# Designing a minibinder for the copper chaperone CopZ

The target was the bacterial copper chaperone CopZ.

Target sequence: MERVELAVKGMHCENCVASVTQALKAINGVKLARVSLENEQADVTYDPSKTSLQALKDAVEAAGYQVAS

Starting binder sequence: SERMRERRRLLRIMRLAVKNMGIVARQYRRAVRAYRRAIREGKSKGEVAKRLQDVKDYAGNYQSIENLFAIKLAELLAQ

Computed backbone of the complex, before any changes:
């Protein structure tokens, strides 16, 4: 299991947090996704044999938010 | 090839974006109905403002996804 903190821009409400959380949790291999509006970040625990950092970033982008490098 | 992998990634993101636009459009329509209901039922100014903010949030989210789709399409066409 690996753990990463993604800087997520564009979240302005609790509905935004729910959307990002659902997008990350839908990925096969994601064990835990904790999204903080206040900290502008998503804390993700995932299985690197099943998914990747890029796939996590892609899912957040596809939900309409930006991931800072 | 690297070019083929990148093309597949762009197409996957674009497919997810279309799916998410559909979801957000439904959320938007529900939020508009809740806003209209709050006005019709004479709910507090705070509740009406909350419902309007939800409408604005979903509209903004939809716009952001459209913008992402356009950017990814431009990247795909530039290959």

The structures and binding effects described here may be plausible, but all were computed and none was measured.

## Helix 1 and the target's Ala62

The first step was A17R, and against the starting design the predicted advantage went to the start by a wide margin. The binder's Ala17, on helix 1, had only grazed the target's Ala62. With arginine there, the complex could not be modelled with confidence. A long, charged side chain may simply not fit where a methyl group sat so near the target.

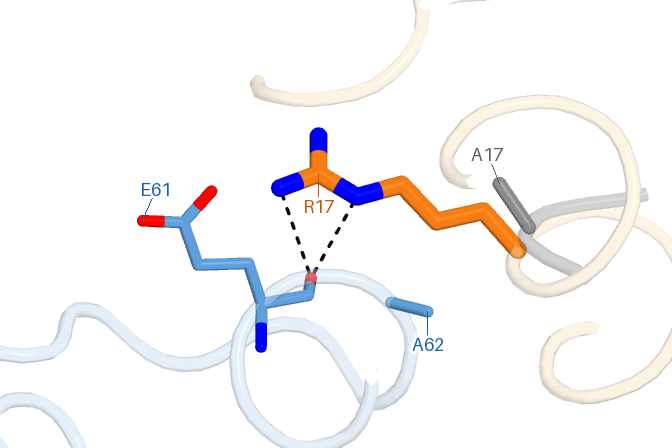
The A17R substitution near the target's Glu61 and Ala62, with the old side chain in gray, the new one in orange and target residues in blue. Only one of the repeated predictions is pictured each time, with dashes for its possible hydrogen bonds; some don't hold up in repeat predictions, and the text doesn't count them.

The computed verdict on L16F was reduced binding. The binder's Leu16 had rested against the target's Ala62, while the phenylalanine variant found no reliable placement. The larger, stiffer ring was perhaps hard to accommodate in this setting. The starting design remained the template, meaning the best design so far and the basis for the next step.

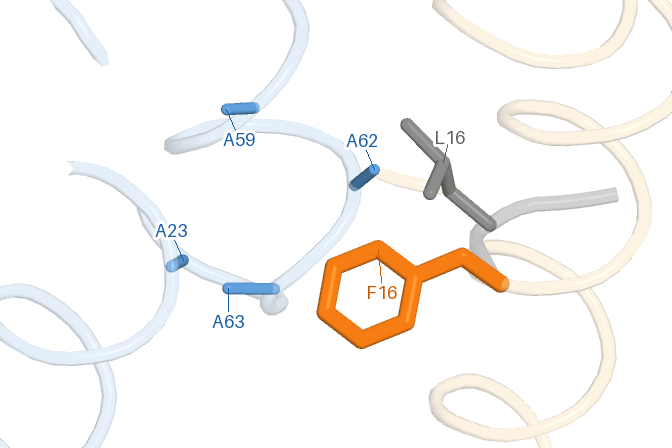
L16F beside the target's Ala23, Ala59, Ala62 and Ala63.

## Helix 2 and the target's Asn15

Y58F was a predicted gain for binding. On helix 2, the binder's Tyr58 had both packed against the target's Asn15 and hydrogen-bonded to it. Phenylalanine, which lacks only the hydroxyl, kept the packing and gave up the bond. This suggests that the packing was the useful part: a hydroxyl must shed water to enter an interface, and its new bond does not always repay that cost. Y58F joined the template.

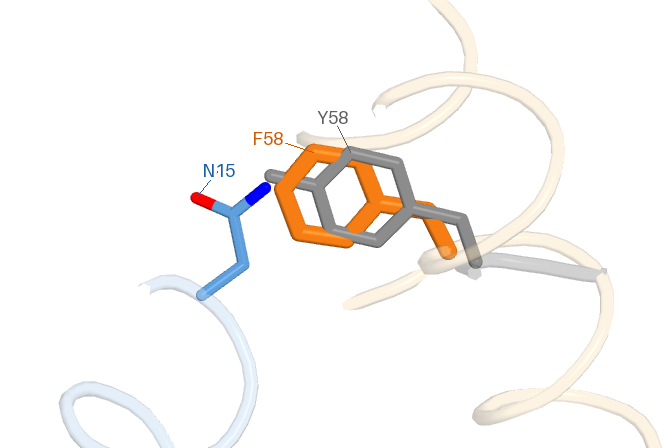
Y58F next to the target's Asn15.

## Across the target's helical face

Versus the template, the variant combining L16F, Q27M and L68A was predicted to be the stronger binder. The binder's Phe16 lay against the target's Ile27, Asp58 and Ala59, where leucine had met Ala62. Its Met27 packed against the target's Ala18 and Ser19, where glutamine had only brushed Ser19. On helix 2, shortening Leu68 to alanine reduced its packing on the target's Glu61 and Ala62 to light contact.

Elsewhere, the binder's Arg12, Asn20 and Ile23 gained packing on the target's Ala55, Ala23 and Gln22, respectively. Its Asn20 and Asn61 lost hydrogen bonds to the target's backbone, and its Ser64 eased off the target's Gly64. The binder seems to have shifted toward helix 1 contacts, which could explain why L16F was tolerated here after faring poorly alone. No single substitution can take the credit, and all three were carried forward.

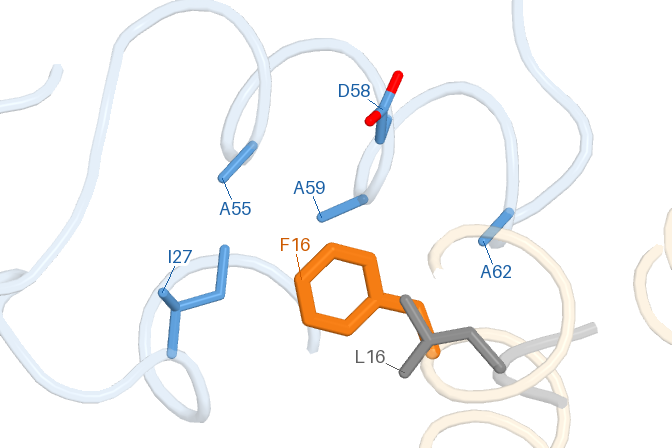
L16F among the target's Ile27, Ala55, Asp58, Ala59 and Ala62.

With S64K and I71E, the modelled affinity for the target increased. The binder's Ser64 had hardly reached the target's Gly64, but the longer lysine lay against the target's Tyr65, plausibly because its methylene groups suit an aromatic neighbour. Binder position 71 made no lasting contact before or after. The binder's Asn20 also recovered its bond to the backbone of the target's Ala62, while its Phe16 and Met27 lost packing on the target's Ile27 and Ser19, respectively. The two substitutions were not tested separately, and both entered the template.

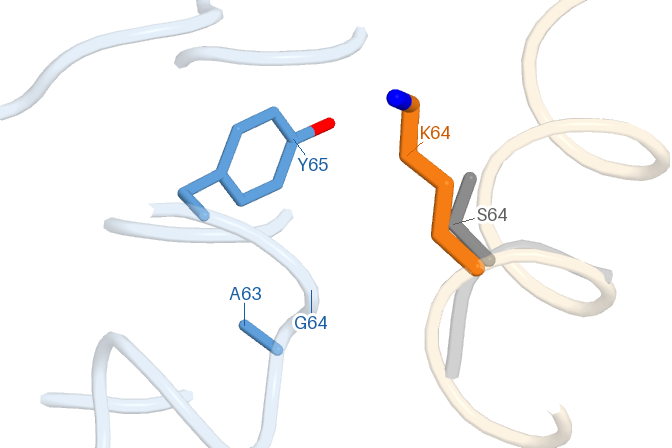
S64K alongside the target's Ala63, Gly64 and Tyr65.

R9L with I23F, set against the template, left the template far ahead in predicted binding. The binder's Arg9 had formed a salt bridge with the target's Glu61, and its Ile23 had leaned on the target's Gln22. The variant gave no trustworthy complex, so the cause could have been the lost charge, the bulkier ring or both.

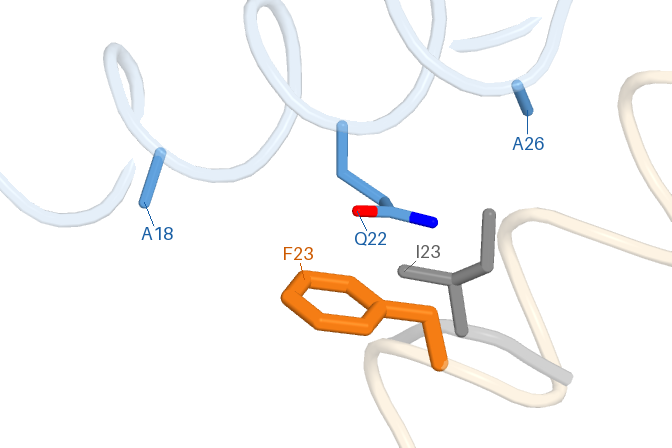
I23F near the target's Ala18, Gln22 and Ala26.

The verdict on N20I, V24D and N61A was weaker predicted binding. The binder's Ile20 packed against the target's Ala23, Ala62 and Ala63, but its side chain could not make asparagine's bond to the Ala62 backbone. The binder's Asp24 gained a hydrogen bond to the target's Ser19, which valine had only skimmed, while its Ala61 gave up asparagine's bonds to that serine and to the backbone of the target's Asn15. The new contacts apparently did not make up for the well-placed asparagines, although a cost from the added charge cannot be excluded.

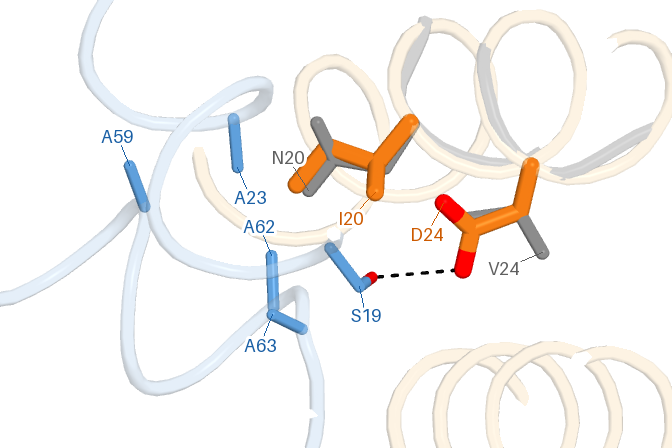
N20I and V24D with the target's Ser19, Ala23, Ala59, Ala62 and Ala63.

K64W with I65F was a large computed loss for binding. In the template, the binder's Lys64 and Ile65 had rested on the target's Tyr65 and Ala63. With aromatic rings at both positions, no convincing bound arrangement emerged. Crowding is a reasonable guess, since both neighbours grew at once.

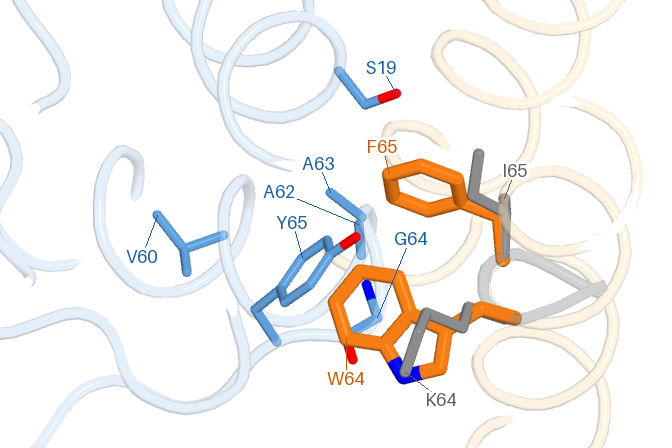
K64W and I65F, with the variant laid onto the template's pose, near the target's Ser19, Val60, Ala62, Ala63, Gly64 and Tyr65.

## The target's acidic patch at Asp58 and Glu61

Compared with the template, the variant carrying R9L, V24S and D54P was expected to be a much weaker binder, and it could not be placed confidently. It removed the side chains that had formed a salt bridge to the target's Glu61 (the binder's Arg9) and a hydrogen bond to the target's Asn15 (the binder's Asp54). The binder's Val24 had made little contact. Proline, which lacks a backbone amide hydrogen, may also have disturbed helix 2.

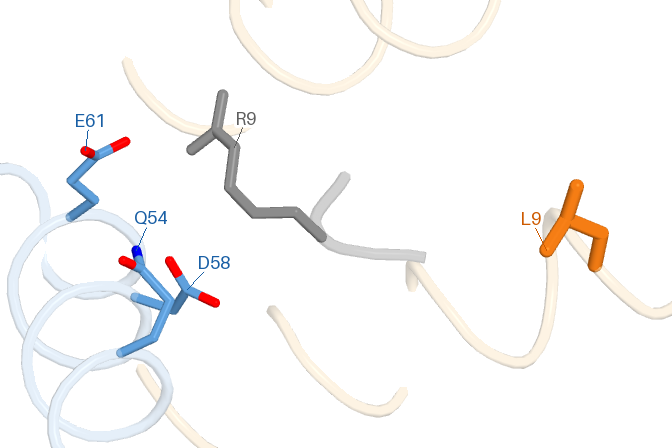
R9L, with the variant overlaid on the template's pose, near the target's Gln54, Asp58 and Glu61.

The R12E variant's predicted affinity fell sharply. The binder's Arg12 had packed against the target's Ala55 and formed a salt bridge with its Asp58. Glutamate scarcely touched that aspartate, and the binder's Asn20 lost its bond to the backbone of the target's Ala62. Because this substitution came alone, the inference is fairly direct: swapping attraction for repulsion suits this acidic patch poorly.

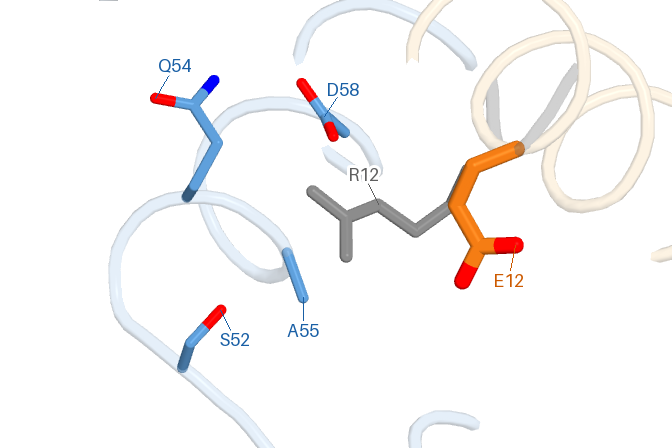
R12E beside the target's Ser52, Gln54, Ala55 and Asp58.

## The side chains around the target's Asn15

For D57L against the template, the modelled advantage lay heavily with the template. The binder's Asp57 had hydrogen-bonded to the target's Asn15 and packed against it. Leucine has a similar branched shape but no polar side-chain atoms, and the variant had no dependable bound structure. Polarity or charge therefore seems to matter at this position.

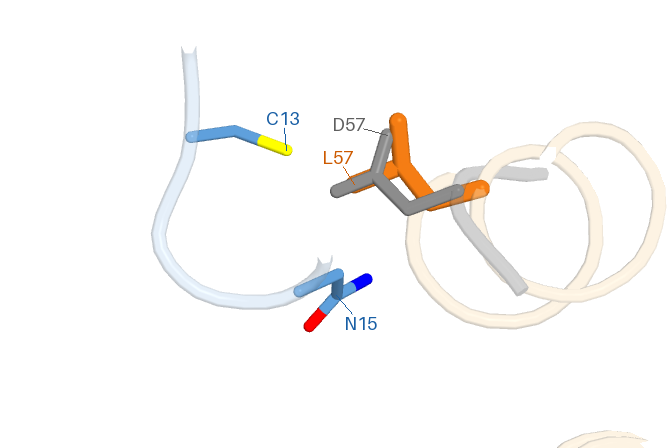
D57L near the target's Cys13 and Asn15.

The computed verdict on F58K was greatly reduced binding. Lysine replaced the ring's packing on the target's Asn15 with a hydrogen bond, and the binder's Asp57 and Asn61 formed new bonds to the same residue. However, the binder's Asp54 lost its bond there, its Asn20 lost the bond to the target's Ala62, and its Met27 came off the target's Ala18. As with tyrosine earlier, a side chain that hydrogen-bonded from position 58 did worse than one that simply packed.

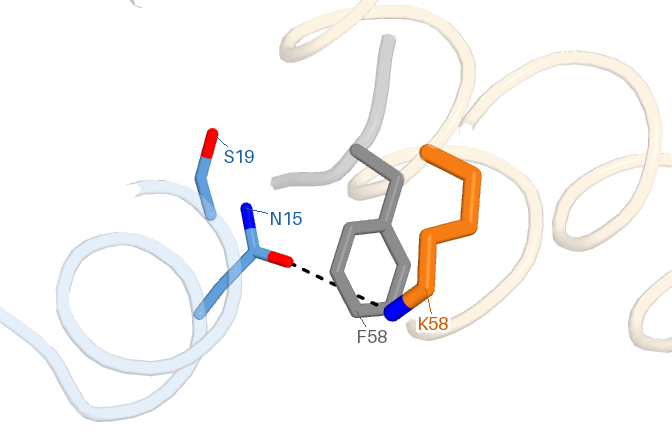
F58K next to the target's Asn15 and Ser19.

D54H with F58N was a heavy loss for predicted binding. Both new side chains only brushed the target's Asn15, where the binder's Asp54 had supplied a hydrogen bond and its Phe58 a packing surface. The bond from the binder's Asn20 to the target's Ala62 vanished too, hinting that a looser hold on Asn15 was felt across the interface.

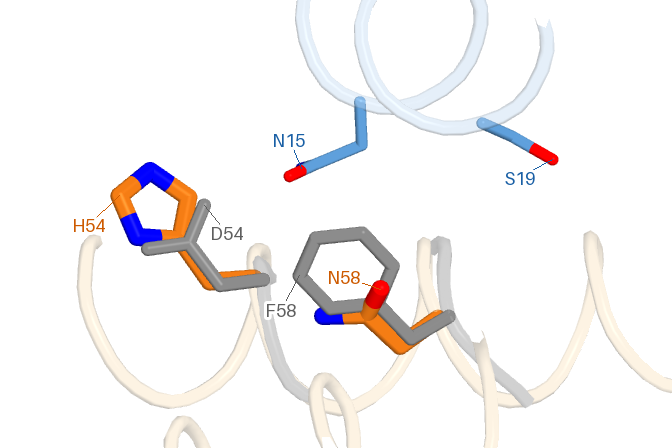
D54H and F58N by the target's Asn15 and Ser19.

## Contacts along both binder helices

Versus the template, the I23F, M27L and F58A variant was predicted to bind far more weakly. The binder's Phe23 still packed against the target's Gln22, but its Leu27 and Ala58 fell short of the former packing on the target's Ala18 and Asn15. The binder's Lys19 also lost its packing and backbone hydrogen bond at the target's Ala26. The shortened side chains may have left gaps that new contacts with the target's Cys13 and Glu61 could not offset.

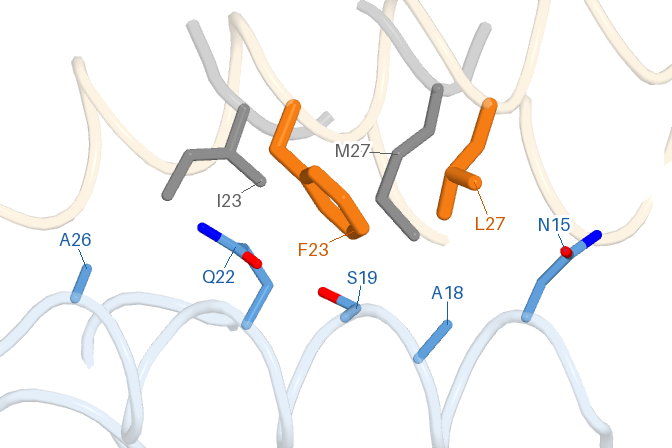
I23F and M27L with the target's Asn15, Ala18, Ser19, Gln22 and Ala26.

With I23K and K72Y, computed affinity dropped steeply. The binder's Ile23 had sat against the target's Gln22, and its Lys72 had paired with the target's Glu61 in a salt bridge that tyrosine cannot form. No confident structure was available to show which change mattered more.

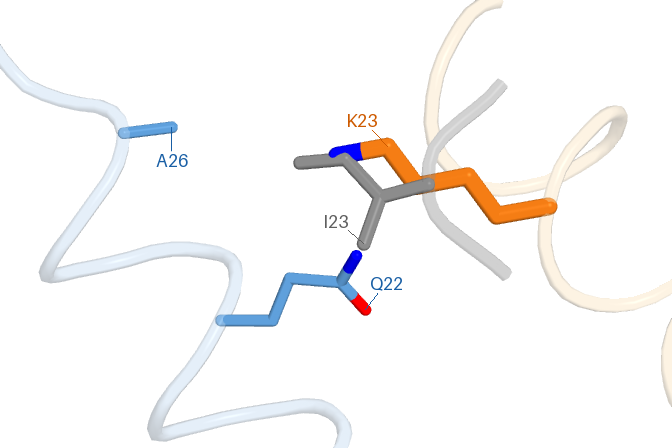
I23K beside the target's Gln22 and Ala26.

F58M against the template was roughly a tie in predicted binding. Methionine packed against the target's Asn15 as phenylalanine had, which suggests that a sizeable nonpolar side chain can serve here without being aromatic. The template kept Phe58.

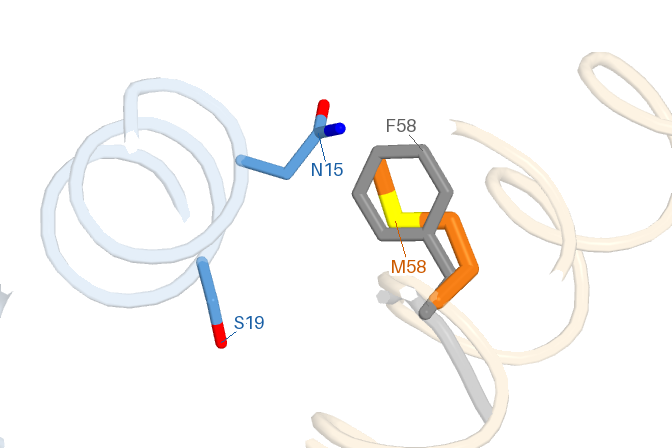
F58M near the target's Asn15 and Ser19.

The verdict on R9S, N20Y and D57V was much poorer predicted binding, with no credible placement on the target. The binder's Arg9, Asn20 and Asp57 had made polar contacts with the target's Glu61, Ala62 backbone and Asn15, respectively. Serine has no charge, tyrosine may be too large beside the target's Ala23, and a valine side chain cannot hydrogen-bond. Any of these could have contributed.

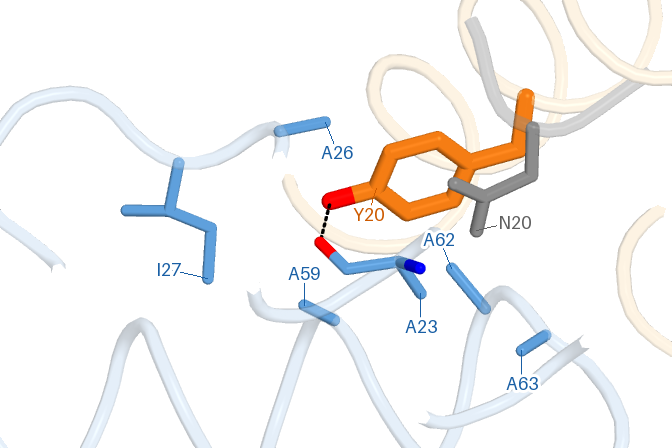
N20Y among the target's Ala23, Ala26, Ile27, Ala59, Ala62 and Ala63.

The combination of F16M, D57W and F58I was a large loss for modelled binding. The binder's Met16 kept the packing on the target's Asp58 and Ala59 and added Ala62, and its Ile58 still met the target's Asn15. Its Trp57, though, lay against the target's Cys13 in place of aspartate's bond to Asn15, and its Asp54 lost its own bond to that residue. Packing on the target's Ala18 and Ala23 also went. New contacts appeared elsewhere, but they apparently could not replace those lost.

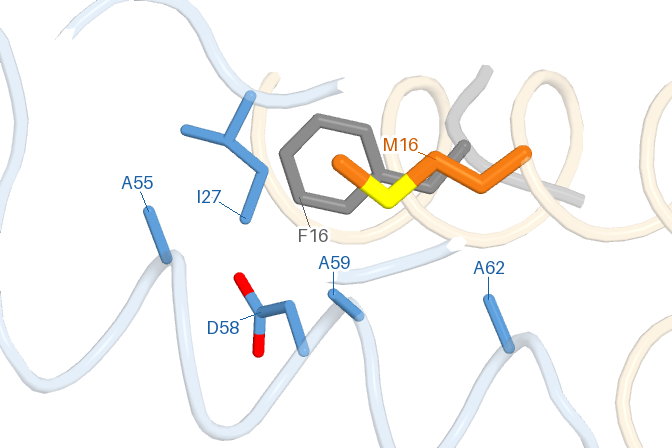
F16M with the target's Ile27, Ala55, Asp58, Ala59 and Ala62.

## The whole interface

The best design was the template left by the fifth step, carrying L16F, Q27M, Y58F, S64K, L68A and I71E. It was predicted to bind far better than the start, and its interface was modelled with confidence.

Final binder sequence: SERMRERRRLLRIMRFAVKNMGIVARMYRRAVRAYRRAIREGKSKGEVAKRLQDVKDFAGNYQKIENAFAEKLAELLAQ

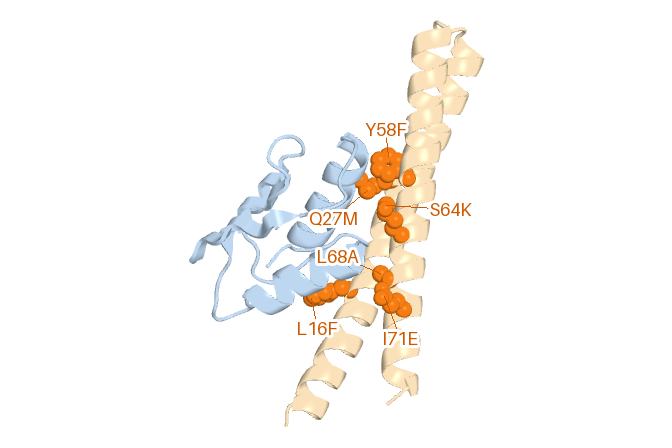
The final complex, with the target in pale blue, the binder in pale orange and the side chains that differ from the start as orange spheres.

## What CopZ wants from a binder

Around the target's Asn15, the predictions favor hydrogen bonds from the binder's Asp54, Asp57 and Asn61, beside a sizeable nonpolar side chain at position 58. Phenylalanine and methionine served about equally there, tyrosine less well and lysine far less well. Opposite the target's Asp58 and Glu61, they favor positive charge from the binder's Arg9, Arg12 and Lys72, although only Arg12 was tested alone.

Across the rest of the face, the favored design used its Ile13, Phe16, Ile23, Met27 and Ile65 to cover the target's alanine-rich helices. Its Lys19 and Asn20 bonded to the target's backbone, and its Lys64 reached the target's Tyr65. Support for these comes from modelled contacts and grouped substitutions, and Phe16 was favored only alongside other changes.

The predictions argue against arginine at binder position 17, a negative charge at 12 and leucine at 57. More tentatively, they disfavor aromatic rings at both 64 and 65, and trading the binder's hydrogen-bonding asparagines for nonpolar side chains.